Designing a minibinder against a TNase-like domain

A protein surface that mixes exposed hydrophobic side chains with charged ones poses a problem for any binder. Covering the nonpolar groups is favorable, but it brings the binder close to charges that must keep their water or find a partner. Our target, a TNase-like domain-containing protein from Rhodospirillales, has such a site: a helix displaying tryptophan and leucines among glutamates, with arginine nearby.

The target sequence is: MTWYAIRLVLLALLLAGPARAEEPGVRVLDGDTIKIGKVNYRLHGIDAPEKAQRCQRDNLDWLCGQEAAAYLRGLIAGRPVSCTEMDRDRYGRVVAVCHSGGLDLNRAMVRAGLAWAYLAYSRDYEAAEWEAQLLGNGVWAGNVLAEPAWDWRRAQKQQNRRAKPANDNAGGSARIRG

The starting binder, 64 residues long, is: MKKTKKEREDDKIKEAIIEYVESLSKKNPKNKKIARALEIFEKMEERGEPLEDFIRIFELFKEL

Folding the sequences together gives this model.
């Protein structure tokens, strides 16, 4: 190996910076739930339409659950997400306020009318919901009929109970509605 | 418990906002945006929302 080849190899090693650690991917599971690496994050204080949930716009089906998820994906747009833990639920999710590019994702979802402020849990996003109502955004538009996500979940839970063999509803821990 | 001086002054400002928007609603009875705004401010008052939130919503309303 000539001295030129040795110098080129040494220079290539010096120019090869440390391999940049690949950041864990951010996956949007629905309008209030994201996964970063192996950790599921539930957006604190908000409740988005469920992924399968439908609303109505102009008396036609509006896939409000899918639109909420798509909107959250657009807010992130492949940028890093940083979350601050507020709590942990009994299902292993980290309940958090999450930011991307300095944007509070929890607040942005509510202000867009693609999530409700979950007032049974927190008042942190109540003002953002008043803004969404005033602007007529998302579920607050005058031509929209939207069942709140907590009511939709309750209806689904009752349907599942009728479809399953009778079982004891042993007391569960209080849980954060997501 | 008695309201503080600041809370009484804040309540007067909230009431002035509501009266102003109510006056606009009476002058513009077909304007759904004004009617919606009045409903929102009345609900905010019922919930005891702080003055800074009233001002934020009012500034947004004026831009519409």
């Amino acid at each position: 190996m000539t001295w030129y080849a040795i110098r080129l190899v040494l220079l290539a090693l010096l120019l090869a910076g440390p391999a940049r650690a690949e950041e864990p991917g951010v996956r949007v599971l629905d309008g209030d739930t994201i996964k970063i690496g192996k950790v599921n994050y539930r957006l604190h204080g908000i409740d988005a339409p469920e992924k399968a949930q439908r609303c109505q716009r102009d008396n036609l089906d509006w896939l409000c659950g899918q639109e909420a998820a798509a909107y959250l994906r657009g807010l992130i747009a492949g940028r890093p997400v940083s979350c601050t833990e507020m709590d942990r639920d009994r299902y292993g999710r980290v309940v958090a306020v999450c930011h991307s590019g300095g944007l509070d994702l929890n607040r942005a979802m509510v202000r867009a009318g693609l999530a409700w402020a979950y007032l049974a849990y927190s008042r942190d996003y109540e003002a953002a919901e008043w803004e969404a109502q005033l602007l007529g955004n998302g579920v607050w538009a005058g031509n929209v009929l939207a069942e709140p996500a907590w009511d939709w979940r309750r209806a689904q839970k009752q349907q599942n109970r009728r479809a399953k063999p009778a079982n004891d509803n042993a007391g569960g821990s209080a849980r954060i509605r997501g | 418990m008695k309201k503080t001086k600041k809370e009484r002054e804040d309540d007067k400002i909230k009431e002035a906002i509501i009266e102003y928007v109510e006056s606009l609603s009476k002058k513009n009875p077909k304007n759904k945006k004004i009617a919606r705004a009045l409903e929102i401010f009345e609900k905010m008052e019922e919930r005891g929302e702080p003055l800074e939130d009233f001002i934020r919503i009012f500034e947004l309303f004026k831009e519409l």

All structures and outcomes here are computed, so each change in binding is a prediction rather than a measurement.

From the binder's second helix, Ile40, Lys43, Met44 and Arg47 gather around target Trp130. Binder Arg47 also forms a salt bridge with target Glu126, and binder Arg36 hydrogen-bonds to the target backbone. In the following loop, binder Glu49 lies near target Arg123 and Glu126. From the third helix, Ile57 meets target Trp130 and Glu131, while Leu60, Phe61 and the terminal Leu64 surround target Leu134. Each variant is made from, and compared with, the working design, meaning the best so far.

The first variant, R36T, ranks lower than the starting design. Binder Arg36 reaches from the second helix to the backbone of target Gln133, whereas threonine makes no lasting contact and is probably too short to span the gap. The change also spreads, as binder Lys43 and Arg47 come off target Trp130. The mutation is not kept.

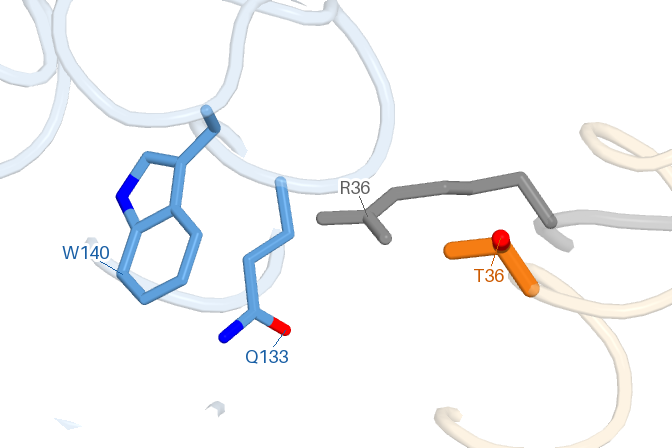
R36T beside target Gln133 and Trp140, with the old side chain in gray, the new one in orange and target residues in blue. The close-ups each come from a single predicted structure, whose polar contacts are dashed; the text counts only contacts that most of the models share.

With F61I, in the third helix, the binder is predicted to bind far more weakly. Phenylalanine rests against target Leu134, but the isoleucine variant cannot be placed reliably on the target. Both residues are hydrophobic, which suggests that shape matters here: a β-branched side chain may be a poor substitute for a flat ring.

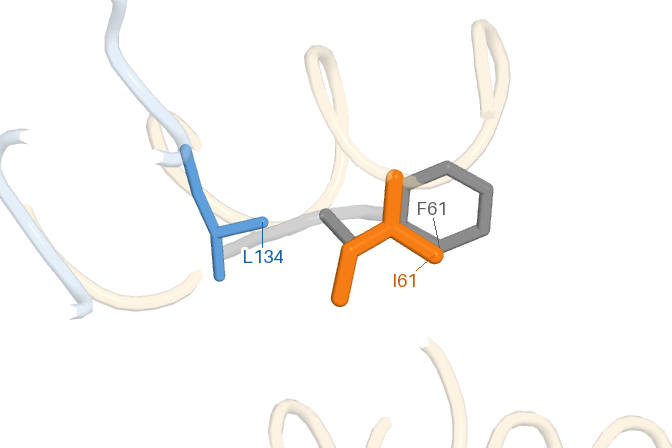
F61I with target Leu134.

Next, D53I and L60Y together rank far lower. Both lie in the third helix, where Asp53 only grazes target Ala127 and Leu60 sits against target Glu131, Leu134 and Leu135. No dependable complex emerges for the variant. Tyrosine may be too bulky for the leucine's place, but we cannot separate its effect from that of D53I.

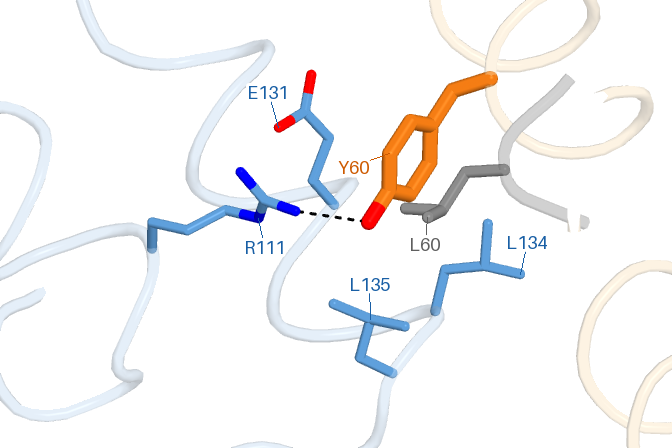
L60Y among target Arg111, Glu131, Leu134 and Leu135.

The predicted effect of F61Y is strongly negative. Tyrosine retains the ring that meets target Leu134 and adds only a hydroxyl, yet the binding geometry becomes uncertain. A hydroxyl can be costly to bury, although there are no trustworthy new contacts to show whether that happens in this design.

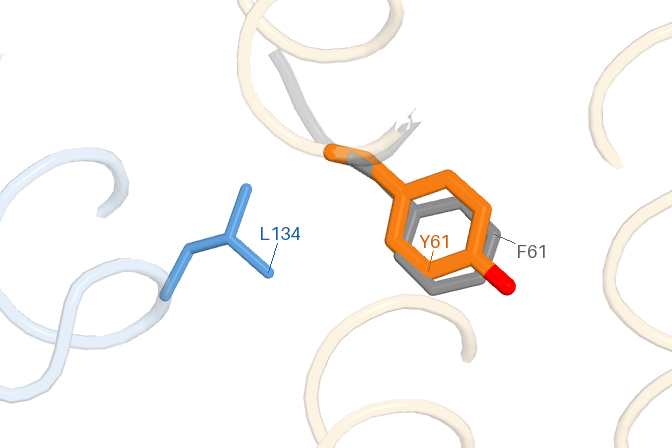
F61Y next to target Leu134.

Combining R36Y and R47D in the second helix is predicted to be very harmful. The variant removes the arginine that bonds to the backbone of target Gln133 and the one that pairs with target Glu126, and it finds no convincing orientation. Aspartate could well repel Glu126, but either mutation may contribute. The starting sequence remains the working design.

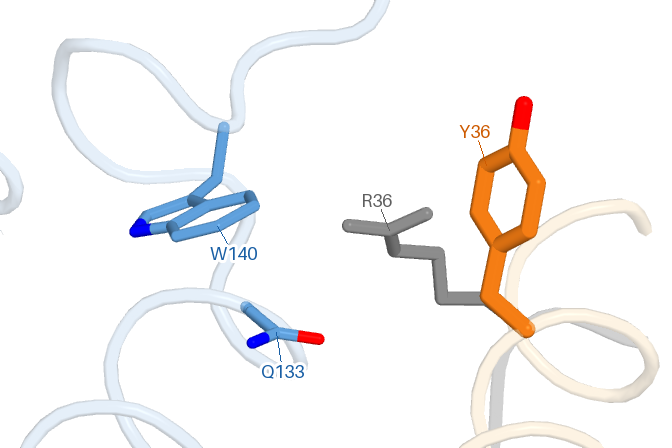
R36Y laid onto the earlier design's pose, near target Gln133 and Trp140.

The loop mutation E49L ranks far higher. Binder Glu49 has a salt bridge with target Arg123, but it also presses against target Glu126, putting negative charges side by side. Leucine gives up the salt bridge and lies against target Glu126 and Ala127. The likely inference is that relieving repulsion and adding nonpolar contact outweigh the lost ion pair, so a salt bridge should be judged together with its neighbors.

Elsewhere, binder Asp53 settles against target Ala127, binder Arg47 leaves target Trp130 and lies near Arg123, and binder Leu60 loses touch with target Leu134 and Leu135. E49L is carried forward into the working design.

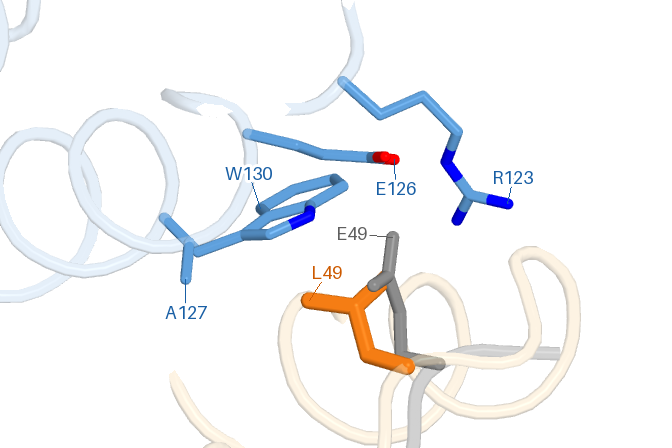
E49L with target Arg123, Glu126, Ala127 and Trp130.

On this new background, R36Y with I40V is predicted to bind much more weakly. In the working design, Arg36 hydrogen-bonds to the backbone of target Gln133 and Trp140, and Ile40 fits against target Trp130, Gln133 and Leu134. The variant has no well-defined placement. Disturbing a polar anchor and trimming a hydrophobic one on adjacent helical turns may be more than the interface can absorb.

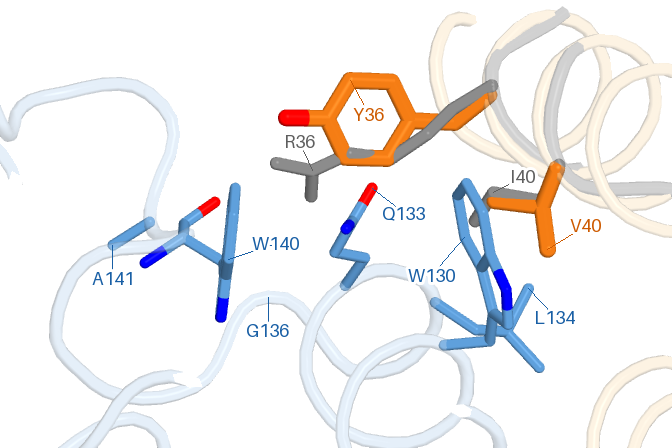
R36Y and I40V superimposed on the earlier design's pose, with target residues including Trp130, Gln133, Leu134 and Trp140.

The pair I40E and I57L ranks far lower. The original isoleucines approach target Trp130 from different helices, and where their replacements sit is unresolved. Glutamate at position 40 would have to shed water to enter a largely nonpolar contact, which is a plausible penalty, though the altered branching at position 57 could matter too.

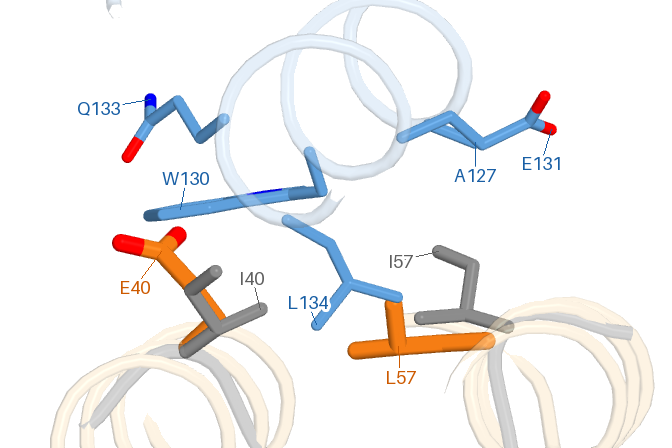
I40E and I57L on the earlier design's pose, with target Ala127, Trp130, Glu131, Gln133 and Leu134.

For I40V with K43R, the predicted effect is large and negative. Binder Val40 still touches target Trp130 and Gln133 but no longer reaches Leu134, while Arg43 lies on Trp130 as lysine does. Binder Asp53 loses target Ala127, although Leu49 and Leu60 gain contact with target Trp130 and Leu134, respectively. These modest shifts do not readily explain so large a drop, or tell us which mutation causes it.

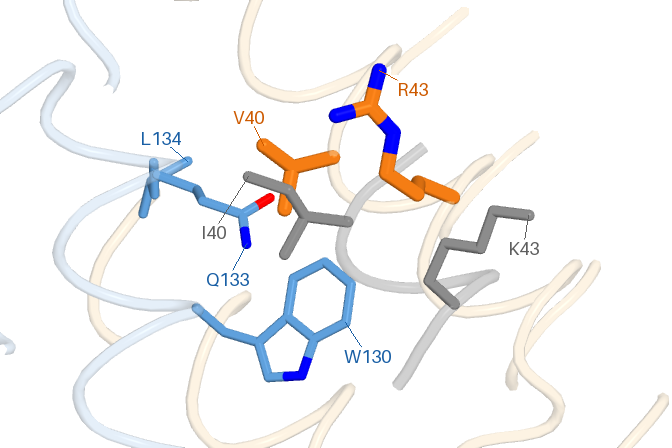
I40V and K43R beside target Trp130, Gln133 and Leu134.

A variant carrying I40K and R47E is predicted to bind far more weakly, and its position on the target is uncertain. There are two reasonable suspects. Lysine brings a charge to the spot where isoleucine covers target Trp130 and Leu134, and glutamate replaces the salt-bridge partner of target Glu126 with a like charge.

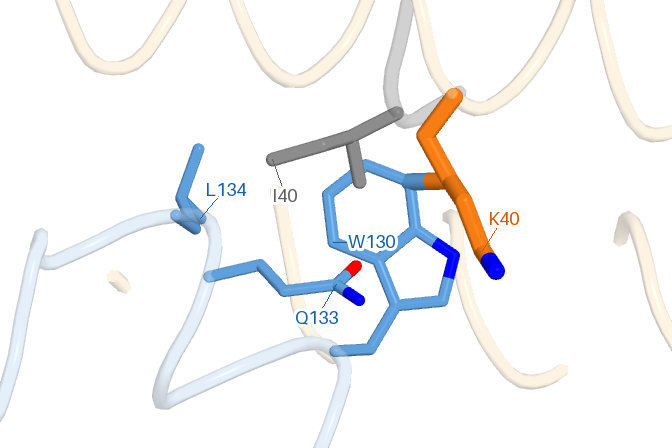
I40K with target Trp130, Gln133 and Leu134.

Together, I40V and R47S are predicted to be harmless, ranking about level with the working design. Binder Val40 retains target Gln133 and Leu134 but loses Trp130. Binder Ser47 preserves a backbone hydrogen bond with target Arg123, trades the salt bridge to Glu126 for a hydrogen bond, and removes a positive charge from beside Arg123. Binder Leu49 also takes over from Ile57 on target Trp130. The mutations may each be neutral or may offset one another, and neither is adopted here.

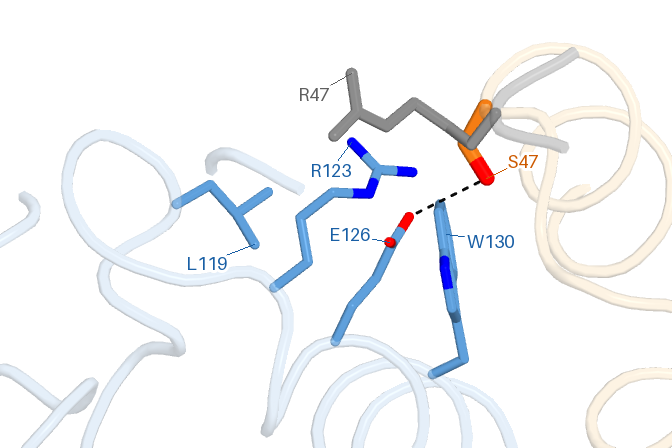
R47S near target Leu119, Arg123, Glu126 and Trp130.

G48N leaves the ranking essentially unchanged. This binder loop position only brushes target Arg123, whether it holds glycine or asparagine, so the added amide appears to have little to act on. The working design keeps its glycine.

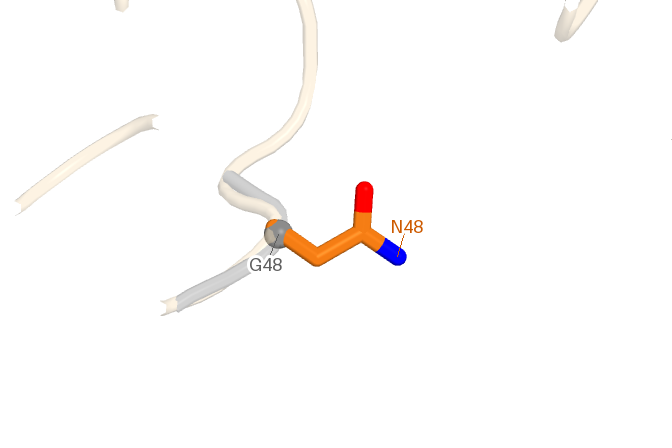
G48N, with no target residue close enough to be drawn.

F61K is predicted to be highly harmful. The ring that covers target Leu134 gives way to a flexible chain with a charged tip, and no reliable bound arrangement results. As with isoleucine, the absence of a broad aromatic face is a likely cause.

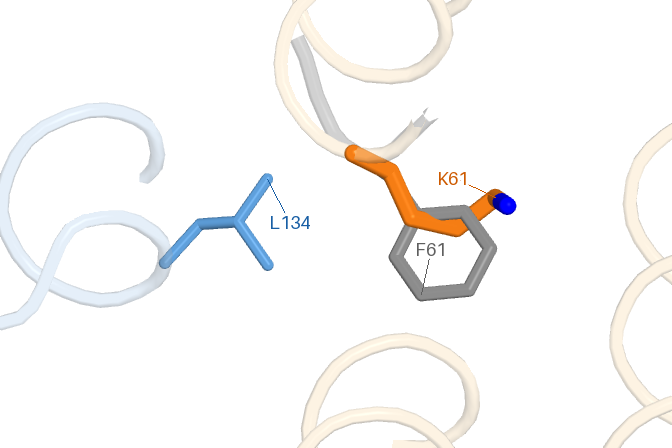
F61K beside target Leu134.

F61Y, now made in the design containing Leu49, ranks about the same as the working design. Tyrosine rests on target Leu134 as phenylalanine does. Binder Leu60 regains target Leu134 and Leu135, and Leu49 replaces Ile57 against target Trp130. Recall that the same mutation ranks far lower in the starting sequence. Perhaps the improved loop makes the interface more forgiving, and in any case a mutation's effect depends on its background. Phe61 stays.

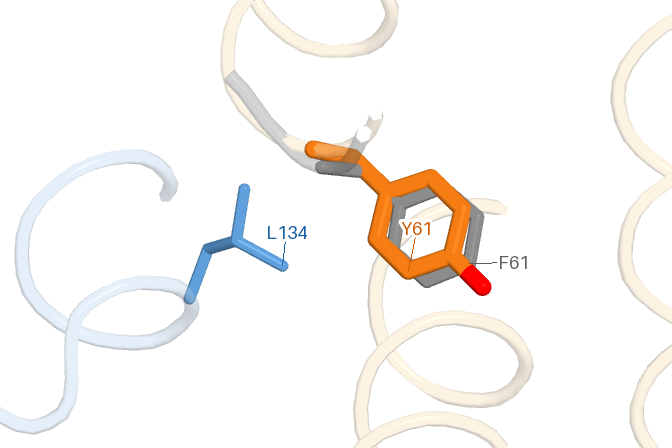
F61Y and target Leu134.

The combination of M44V and G48W ranks far lower. Binder Val44 still contacts target Trp130, as methionine does, and Trp48, for all its size, hardly meets target Arg123. The losses appear in the third helix: Ile57 leaves target Trp130 and Glu131, and Phe61 leaves target Leu134, though Arg56 gains contact with Glu131. One or both mutations may change how the helices sit on the target.

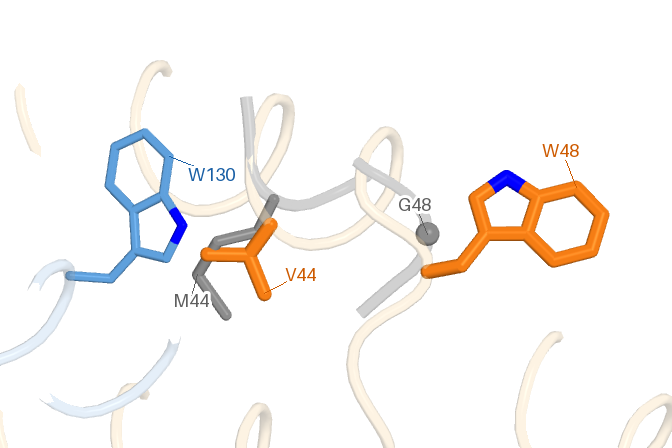
M44V and G48W with target Trp130.

With R47S and L64M, the binder is predicted to bind more tightly. Ser47 again hydrogen-bonds to target Glu126 and keeps the backbone bond with target Arg123, without arginine's like charge. At the binder's end, Met64 reaches target Leu135 as well as Leu134, where leucine meets only Leu134. Binder Leu49 gains target Trp130, Ile57 shifts from Trp130 to target Ala127, and Leu60 recovers target Leu134. Methionine's longer reach is an attractive explanation, but neither mutation is tested alone, so the credit belongs to the pair. Both enter the working design.

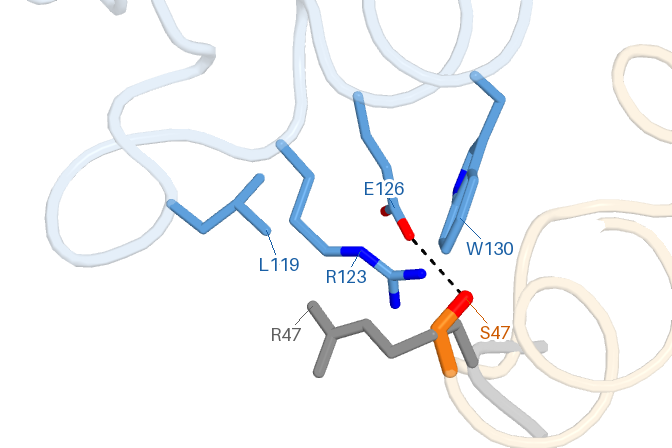
R47S among target Leu119, Arg123, Glu126 and Trp130.

The predicted effect of K27A with G48N is neutral. Position 27, in the binder's first helix, has no persistent contact with the target as either lysine or alanine, and position 48 again only skims target Arg123. That fits two sites lying outside the main interface, and neither mutation is kept.

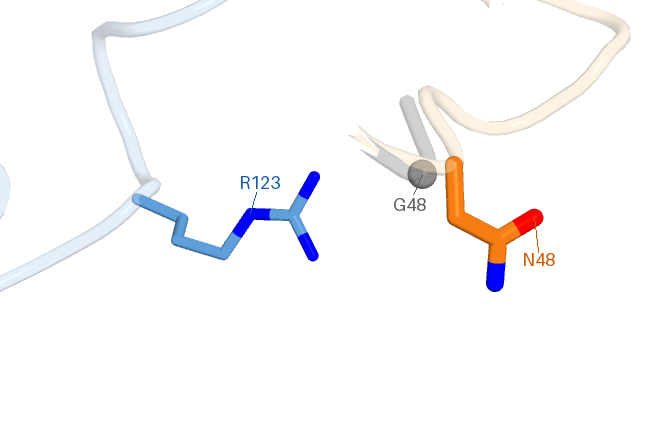
G48N near target Arg123.

The best design overall carries E49L, R47S and L64M. It ranks far higher than the start, and its interface is predicted with confidence.

Its sequence is: MKKTKKEREDDKIKEAIIEYVESLSKKNPKNKKIARALEIFEKMEESGLPLEDFIRIFELFKEM

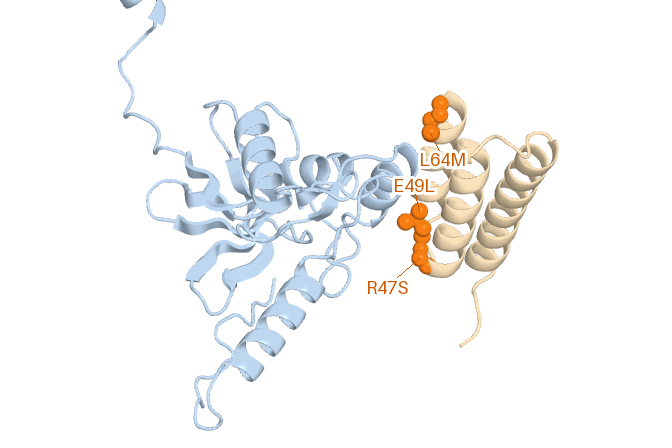
The whole final complex, with the target in pale blue, the binder in pale orange and the side chains that differ from the start as orange spheres.

What does this target want from a binder? The predictions favor hydrophobic cover over target Trp130, Leu134 and Leu135. Binder Ile40, Met44 and Leu49, together with Lys43, surround the tryptophan, while Leu60, Phe61 and Met64 cover the leucine patch and Ile57 lies against target Ala127 and Glu131. Position 61 favors an aromatic ring, with phenylalanine the safer choice and tyrosine tolerated only in the Leu49 background. Position 40 fares best with isoleucine, which spans target Trp130 and Leu134, and valine is tolerated there in only one of its pairings.

At the edges, the predictions favor a long hydrogen-bond donor, Arg36, directed at the target backbone, and uncharged residues facing target Arg123 and Glu126. Leucine at binder position 49 is the clearest single gain, and a small polar serine suits position 47 in the combinations tried. In the final model, binder Arg56 also pairs with target Glu131 while lying near target Arg107, though no variant tests its value.

The predictions argue against glutamate at binder position 49, shortening Arg36 to threonine, and removing the ring at 61. With less certainty, because the evidence comes from paired mutations, they also disfavor a charge at 40, an acidic residue at 47, and reshaping the side chains that already fit around the target's tryptophan and leucines.